# Fitting an antibody Fv to an XRE family transcriptional regulator

A glycine sits in a short loop of the target, an XRE family transcriptional regulator, just beyond a helical run of arginine, lysine and arginine. The site thus offers a binder both accessible backbone and long, positively charged side chains.

Target sequence: MTKRVFEDIKAGLEEAIAIAQGDIGEARIHVPSSIDVRGLRKRLGLTQGQFADRYGFSIGAVRDWEQGRATPEGATRAFLLVIEREPEAVERALRAA

Starting Fv: VH: QVQLQQSGPGLVKPSGTLSLTCAVSGASISSSYPWSWVRQSPGRGLEWIGGILDSGNINYSPSLKSRVTMSVDQPKNQFSLHLTSVTAADTAVYYCARLGGPNDYWGQGTLVTVSS VL: DIQLTQSPSSLSVSVGDRVTITCRASQAIDDQLAWYQQKPGKAPKLLLYATDILKSGVPSRFSGSGSGTDFTLTISSLQPEDFATYYCQHYDNKYFFGGGTKVEIK

A model of the two together, with the target as the first chain:
Amino acid sequence: MTKRVFEDIKAGLEEAIAIAQGDIGEARIHVPSSIDVRGLRKRLGLTQGQFADRYGFSIGAVRDWEQGRATPEGATRAFLLVIEREPEAVERALRAA
Amino acid sequence: QVQLQQSGPGLVKPSGTLSLTCAVSGASISSSYPWSWVRQSPGRGLEWIGGILDSGNINYSPSLKSRVTMSVDQPKNQFSLHLTSVTAADTAVYYCARLGGPNDYWGQGTLVTVSS
Amino acid sequence: DIQLTQSPSSLSVSVGDRVTITCRASQAIDDQLAWYQQKPGKAPKLLLYATDILKSGVPSRFSGSGSGTDFTLTISSLQPEDFATYYCQHYDNKYFFGGGTKVEIK
């Protein structure tokens, strides 16, 4: 899967999150300010390499996030949050692409 | 419900080839987690033989690499084990399994005896 | 490749005892360690993965800990159904098992 295809899928998921948000004051989906990437990967039973390969990250980025050398931001953070809540749905979507 | 059903002969002559097949239902073998063969000699521990990673790459135990091959038949949703030049030391219960995830799935086990 | 050394190779214990089994890796493996239980005549079953995450349906008396090279499985109060052989496993691109620890009735 090319980087362009991954970015398109990620952008579509971010748009779906925004559409699913109702009135901001009443039904807004709260997106946490931080993500425990190591905890997410562990719960999925994946190695760092497997996690990177499955979701289209570089292994270097995964390592940096887990060690606190970098923080996922923007669209990447949103994608990680979607993975955390719907890992099987994300995998099905990525596998079909 | 993921199910793994093993098939293959339970008796193999010395210097012959051990061949087993694992039929998978309830999941695709191209799924997210590796598919493996594991064996256990009578009264002994578990030994991982090899596995098909989610990338499609196949890795083998270094101790068996020279004698083992694994293959995939995607249309039949099956994967197979071939171990050549067998001796009595290869007598074991052989399991296919999906390992490497929050859930494990195992075949029923096949006792393969290497005897003349 | 990673070698796993389990200790002890066997234990004689009573129902209600606290059981501790160790697994030592030949080099650091971070958190990529699982524990399996096997009863005679049956396939193994997963208890814990990622060092300390309990598989769904496994009783809370089972717990795991460790990092780097030294890992532990603990059964806080052994039950009759817990007499079995326990294996650690490192998972990466290869899936090696430890030698096993047989937990048997005293």

HC and LC mark the binder's heavy and light chains, and residues without a prefix belong to the target. Numbering is sequential along each chain. All structures are computed, and every statement about binding is a prediction drawn from a modelled interface. Each variant is built on, and compared with, the best design so far, called the template.

## 1. HC P102→R and LC Q32→W

This pair ranks worse than the starting design, which remains the template. HC P102 only grazes R43 and L44, whereas arginine rests against L44 and forms a salt bridge with E88. Tryptophan keeps the glutamine's contact with T47. Elsewhere, HC S32 loses its hydrogen bond to E91, and HC Y33 loses its hold on L46 and the L44 backbone. These losses may outweigh the new charge pair.

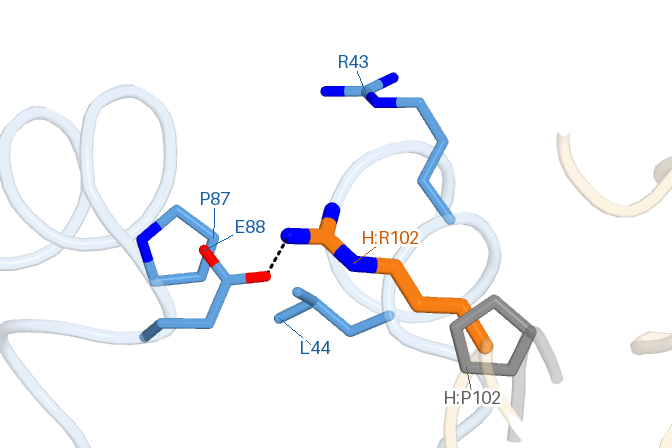
HC P102→R near R43, L44, P87 and E88, with the old side chain gray, the new one orange and target residues blue. Here and below, any dashes link polar atoms that lie close in one sampled model; the text counts only contacts that most of the models share.

## 2. HC S32→G and LC Y49→K

The variant is predicted to bind far worse and is discarded. In the template, HC S32 hydrogen-bonds to E91 and makes a backbone hydrogen bond with R54. LC Y49 lies against R43 and G45 and bonds to the R43 backbone. No reliable pose emerges for the variant, but removing the serine hydroxyl or replacing the ring with a positive charge beside R43 could each be costly.

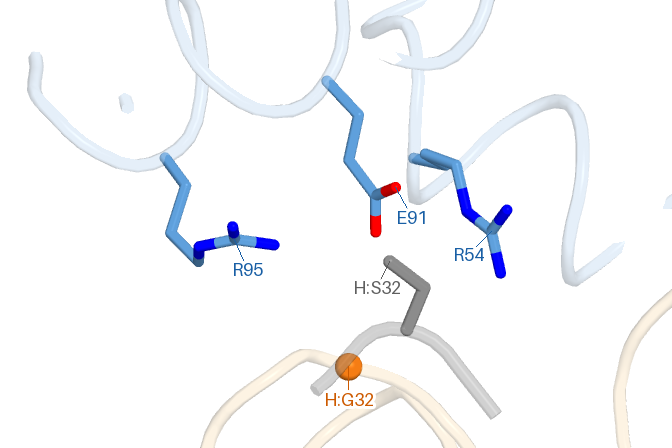
HC S32→G, laid onto the template's pose, with R54, E91 and R95.

## 3. HC D54→E and LC I53→D

The calculation strongly disfavors these substitutions, so the template stands. HC D54 forms a salt bridge with R54, and LC I53 nestles against K42 and R43. The new contacts are uncertain. Glutamate keeps the charge at greater length, while aspartate removes a nonpolar surface that probably suits the hydrocarbon stems of those basic residues.

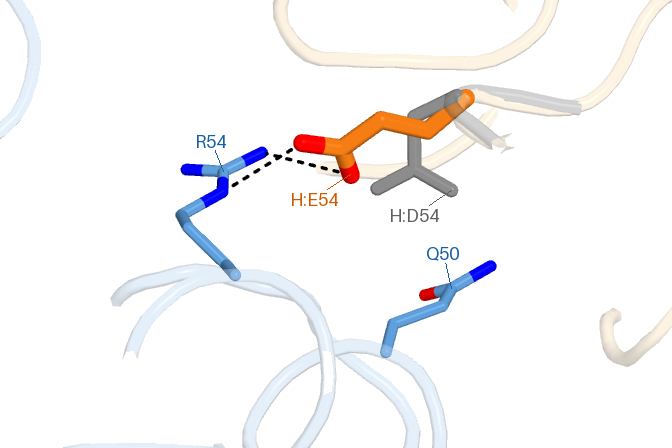
HC D54→E beside Q50 and R54.

## 4. HC S30→N and HC D54→L

This variant ranks better and becomes the template. Where serine only brushes R95, asparagine makes a backbone hydrogen bond with it. Leucine gives up the salt bridge to R54 and finds no lasting contact. The new bond may compensate, or the aspartate may have been costly to strip of water; the paired change cannot distinguish these explanations.

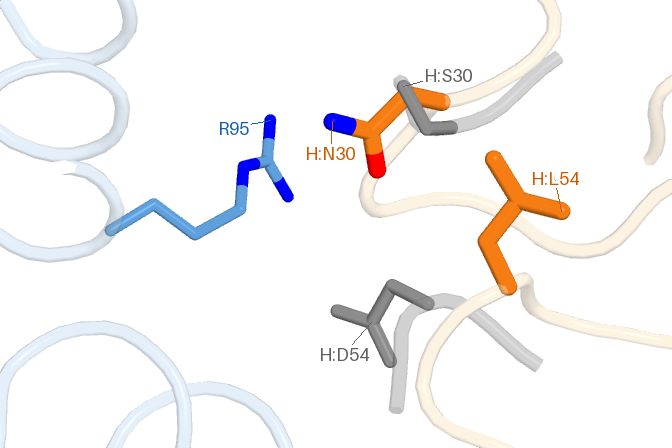
HC D54→L and HC S30→N with R95, the earlier binder laid onto the new pose.

## 5. HC G101→Y and LC D31→Q

The modelled interaction gets much weaker, and neither substitution is kept. HC G101 shares a backbone-to-backbone hydrogen bond with G45, while LC D31 pairs with R38 and R41 and touches K42. The variant cannot be placed with confidence. Tyrosine may crowd the close backbone approach, and neutral glutamine cannot replace the salt bridges.

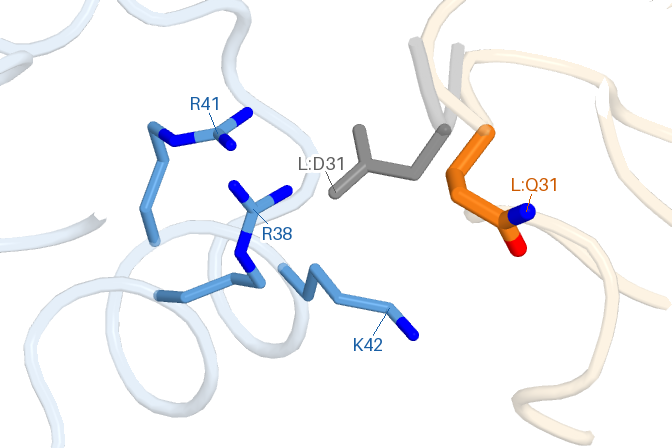
LC D31→Q with R38, R41 and K42.

## 6. LC Y49→D and LC D52→Q

This combination ranks far worse and is dropped. It removes both the ring that covers R43 and G45 and the carboxylate that pairs with K42. Without a dependable pose the cause remains an inference, but an acid at LC 49 apparently cannot make up for these losses.

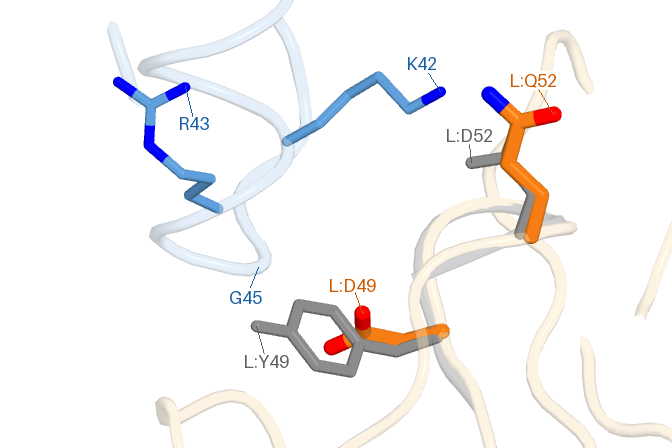
LC Y49→D and LC D52→Q, laid onto the template's pose, with K42, R43 and G45.

## 7. HC G101→R and LC Y95→S

The pair is computed to be highly unfavorable, leaving the template unchanged. Arginine touches G45 but lacks the glycine's backbone hydrogen bond, and the short serine loses the tyrosine's bond to Q50. HC Y33 also lets go of L44, L46 and R54, suggesting that the disturbance spreads across the interface.

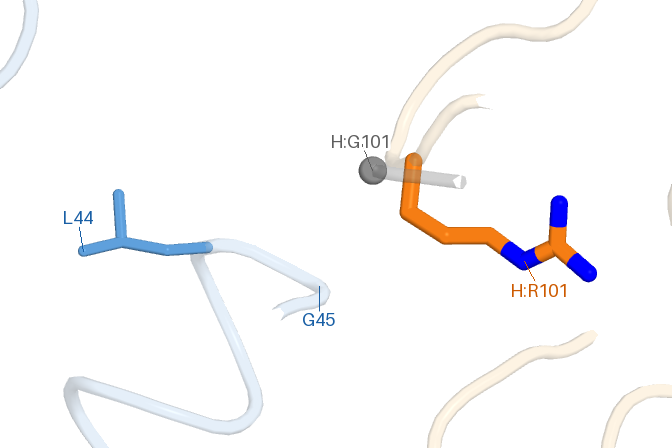
HC G101→R next to L44 and G45.

## 8. HC S32→M and LC D31→L

Predicted binding is far worse, and the variant is set aside. In the template, HC S32 bonds with R54, E91 and R95, and LC D31 pairs with R38 and R41. The variant's placement is unresolved, but both substitutions put nonpolar side chains among charged partners, probably leaving those groups unsatisfied.

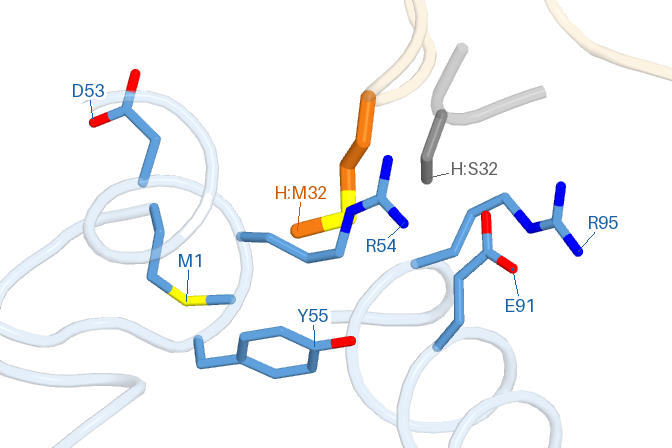
HC S32→M amid target residues including R54, Y55, E91 and R95.

## 9. HC N30→M and HC S32→T

The ranking is essentially unchanged, so the template is retained. Methionine loses the backbone hydrogen bond with R95. Threonine trades the serine's hydrogen bonds for packing against R54 and E91, while HC Y33 loses its packing with R54. The threonine's snug contact may offset these losses.

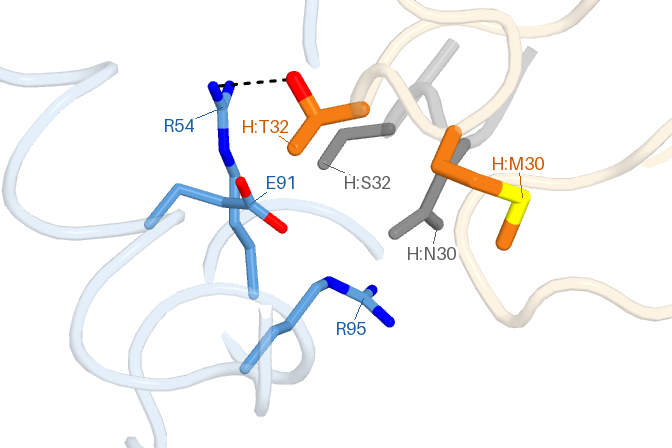
HC S32→T and HC N30→M with R54, E91 and R95.

## 10. HC P102→D and LC Y49→Q

These substitutions are heavily disfavored and go no further. The proline has little contact with R43 and L44, though its rigidity may shape the third HC binding loop. Glutamine can form hydrogen bonds but lacks the flat face that tyrosine presents to R43 and G45. Both explanations are tentative, since the model settles on no clear pose.

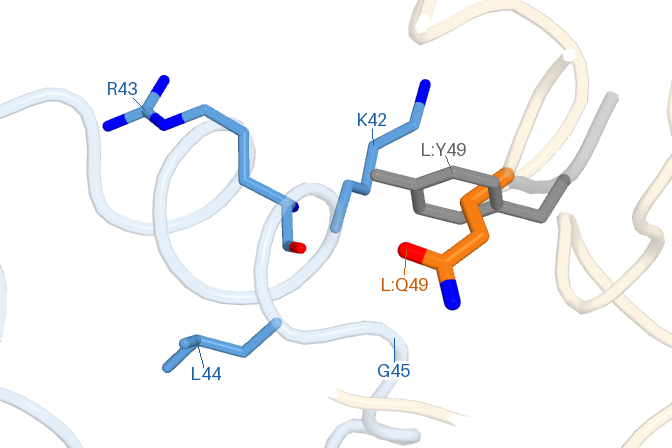
LC Y49→Q alongside K42, R43, L44 and G45.

## 11. HC S32→N and LC D92→Y

The variant ranks far below the template and is rejected. Asparagine, though polar, may not fit the serine's place among R54, E91 and R95. LC D92 only skims T47 and Q50, where a bulky tyrosine could clash. No trustworthy pose is available to separate these possibilities.

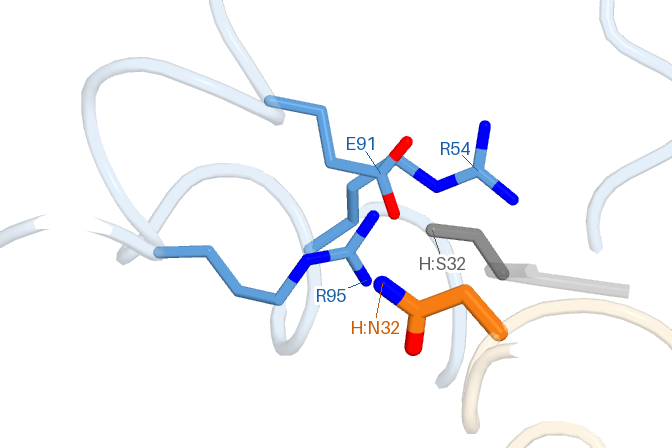
HC S32→N, laid onto the template's pose, with R54, E91 and R95.

## 12. LC Y91→R and LC N93→D

The calculation favors this pair, and both enter the template. The tyrosine lightly touches G45 and T47, the arginine just reaches T47, and LC 93 has no stable contact in either form. Nearby, LC Q32 gains packing against L46 and a hydrogen bond to its backbone. Meanwhile, HC G101 loses its bond with G45, and LC D30 loses its salt bridges to R38 and R41. The benefit seems indirect, and these mixed changes do not fully explain it.

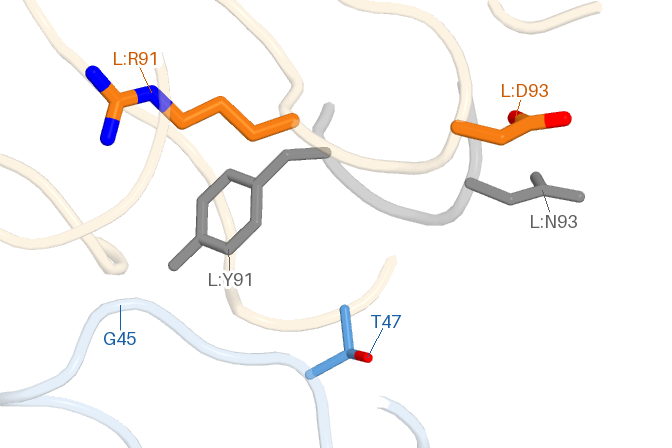
LC Y91→R and LC N93→D with G45 and T47.

## 13. HC P34→G and HC L53→S

The modelled interaction gets stronger, making this the new template. Neither position holds a target contact before or after, but their neighbors adjust. HC N30 settles against R95 and HC L54 against Q50, while HC Y33 leaves L46 and the L44 backbone to hydrogen-bond with E88. The smaller residues plausibly give the two loops room to reseat.

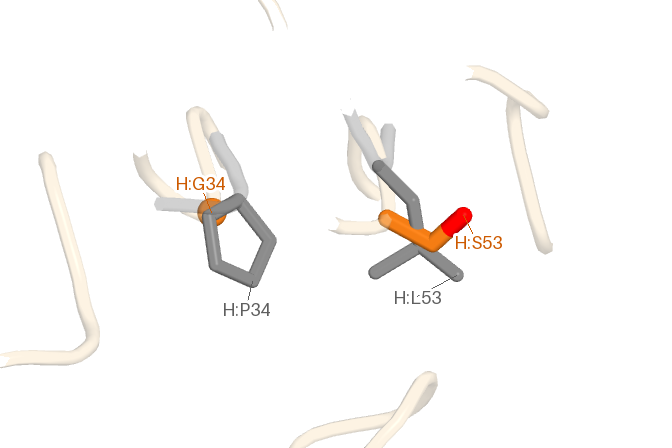
HC P34→G and HC L53→S, with no target residue close enough to be drawn.

## 14. HC N30→S and HC L54→D

Restoring these two starting residues is computed to be unfavorable, so the template holds. Aspartate keeps contact with Q50 and regains the R54 salt bridge, but serine scarcely reaches R95, and HC Y33 loses its bond to E88. As in variant 4, the design with this salt bridge ranks lower.

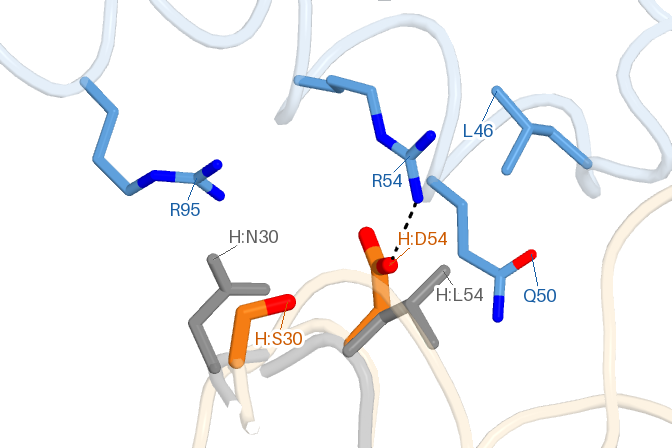
HC L54→D and HC N30→S with L46, Q50, R54 and R95.

## 15. HC N30→S and HC S53→D

This variant is predicted to bind worse and is not adopted. Packing against R95 again dwindles to a light touch, and HC 53 has no persistent target contact as either residue. The substitution shared with variant 14 points toward a role for HC N30, although neither variant isolates it.

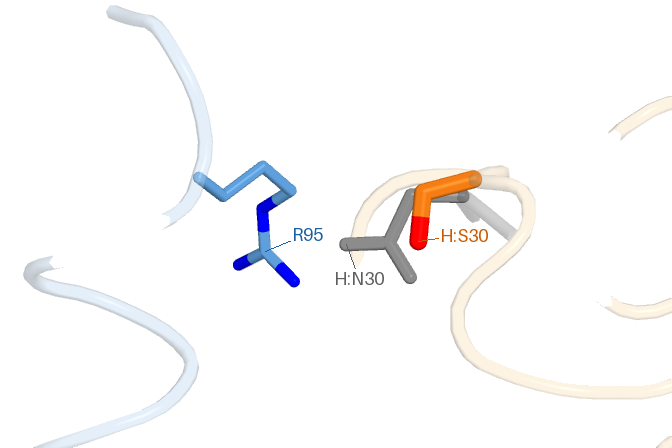
HC N30→S beside R95.

## The resulting design

Variant 13 is the best overall, ranking far better than the start with a confidently predicted interface. It carries HC S30→N, HC P34→G, HC L53→S, HC D54→L, LC Y91→R and LC N93→D.

Final Fv: VH: QVQLQQSGPGLVKPSGTLSLTCAVSGASINSSYGWSWVRQSPGRGLEWIGGISLSGNINYSPSLKSRVTMSVDQPKNQFSLHLTSVTAADTAVYYCARLGGPNDYWGQGTLVTVSS VL: DIQLTQSPSSLSVSVGDRVTITCRASQAIDDQLAWYQQKPGKAPKLLLYATDILKSGVPSRFSGSGSGTDFTLTISSLQPEDFATYYCQHRDDKYFFGGGTKVEIK

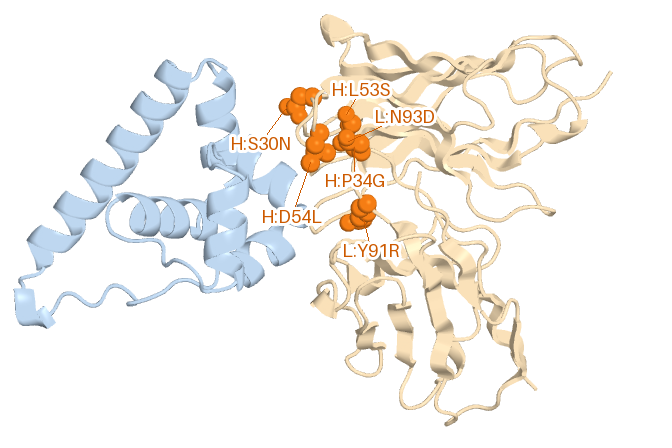
The whole final complex, with the target pale blue, the binder pale orange and side chains that differ from the start as orange spheres.

## What this target wants from a binder

Along the basic helix, the predictions favor acids combined with packing surfaces. LC D31 pairs with R41 and LC D52 with K42, while LC A50 and LC I53 supply nonpolar contact. Aromatic LC Y49 covers R43 and G45, and the amide-bearing LC Q32 lies along the loop, bonding to the L46 backbone.

On the heavy chain, they favor a small hydroxyl residue at HC 32 among R54, E91 and R95, with HC Y33 bonding to E88. HC N30 against R95 and HC L54 against Q50 are favored together, as are small residues at HC 34 and HC 53. The charged pair LC R91 and LC D93 also appears to help with little direct contact.

Because substitutions come in pairs, individual blame is uncertain. Still, the predictions argue against replacing LC Y49, neutralizing LC D31 or LC D52, enlarging HC G101, putting a charge at HC 102, or removing the hydroxyl at HC 32. They also caution against adding a salt bridge at the expense of surrounding hydrogen bonds and packing.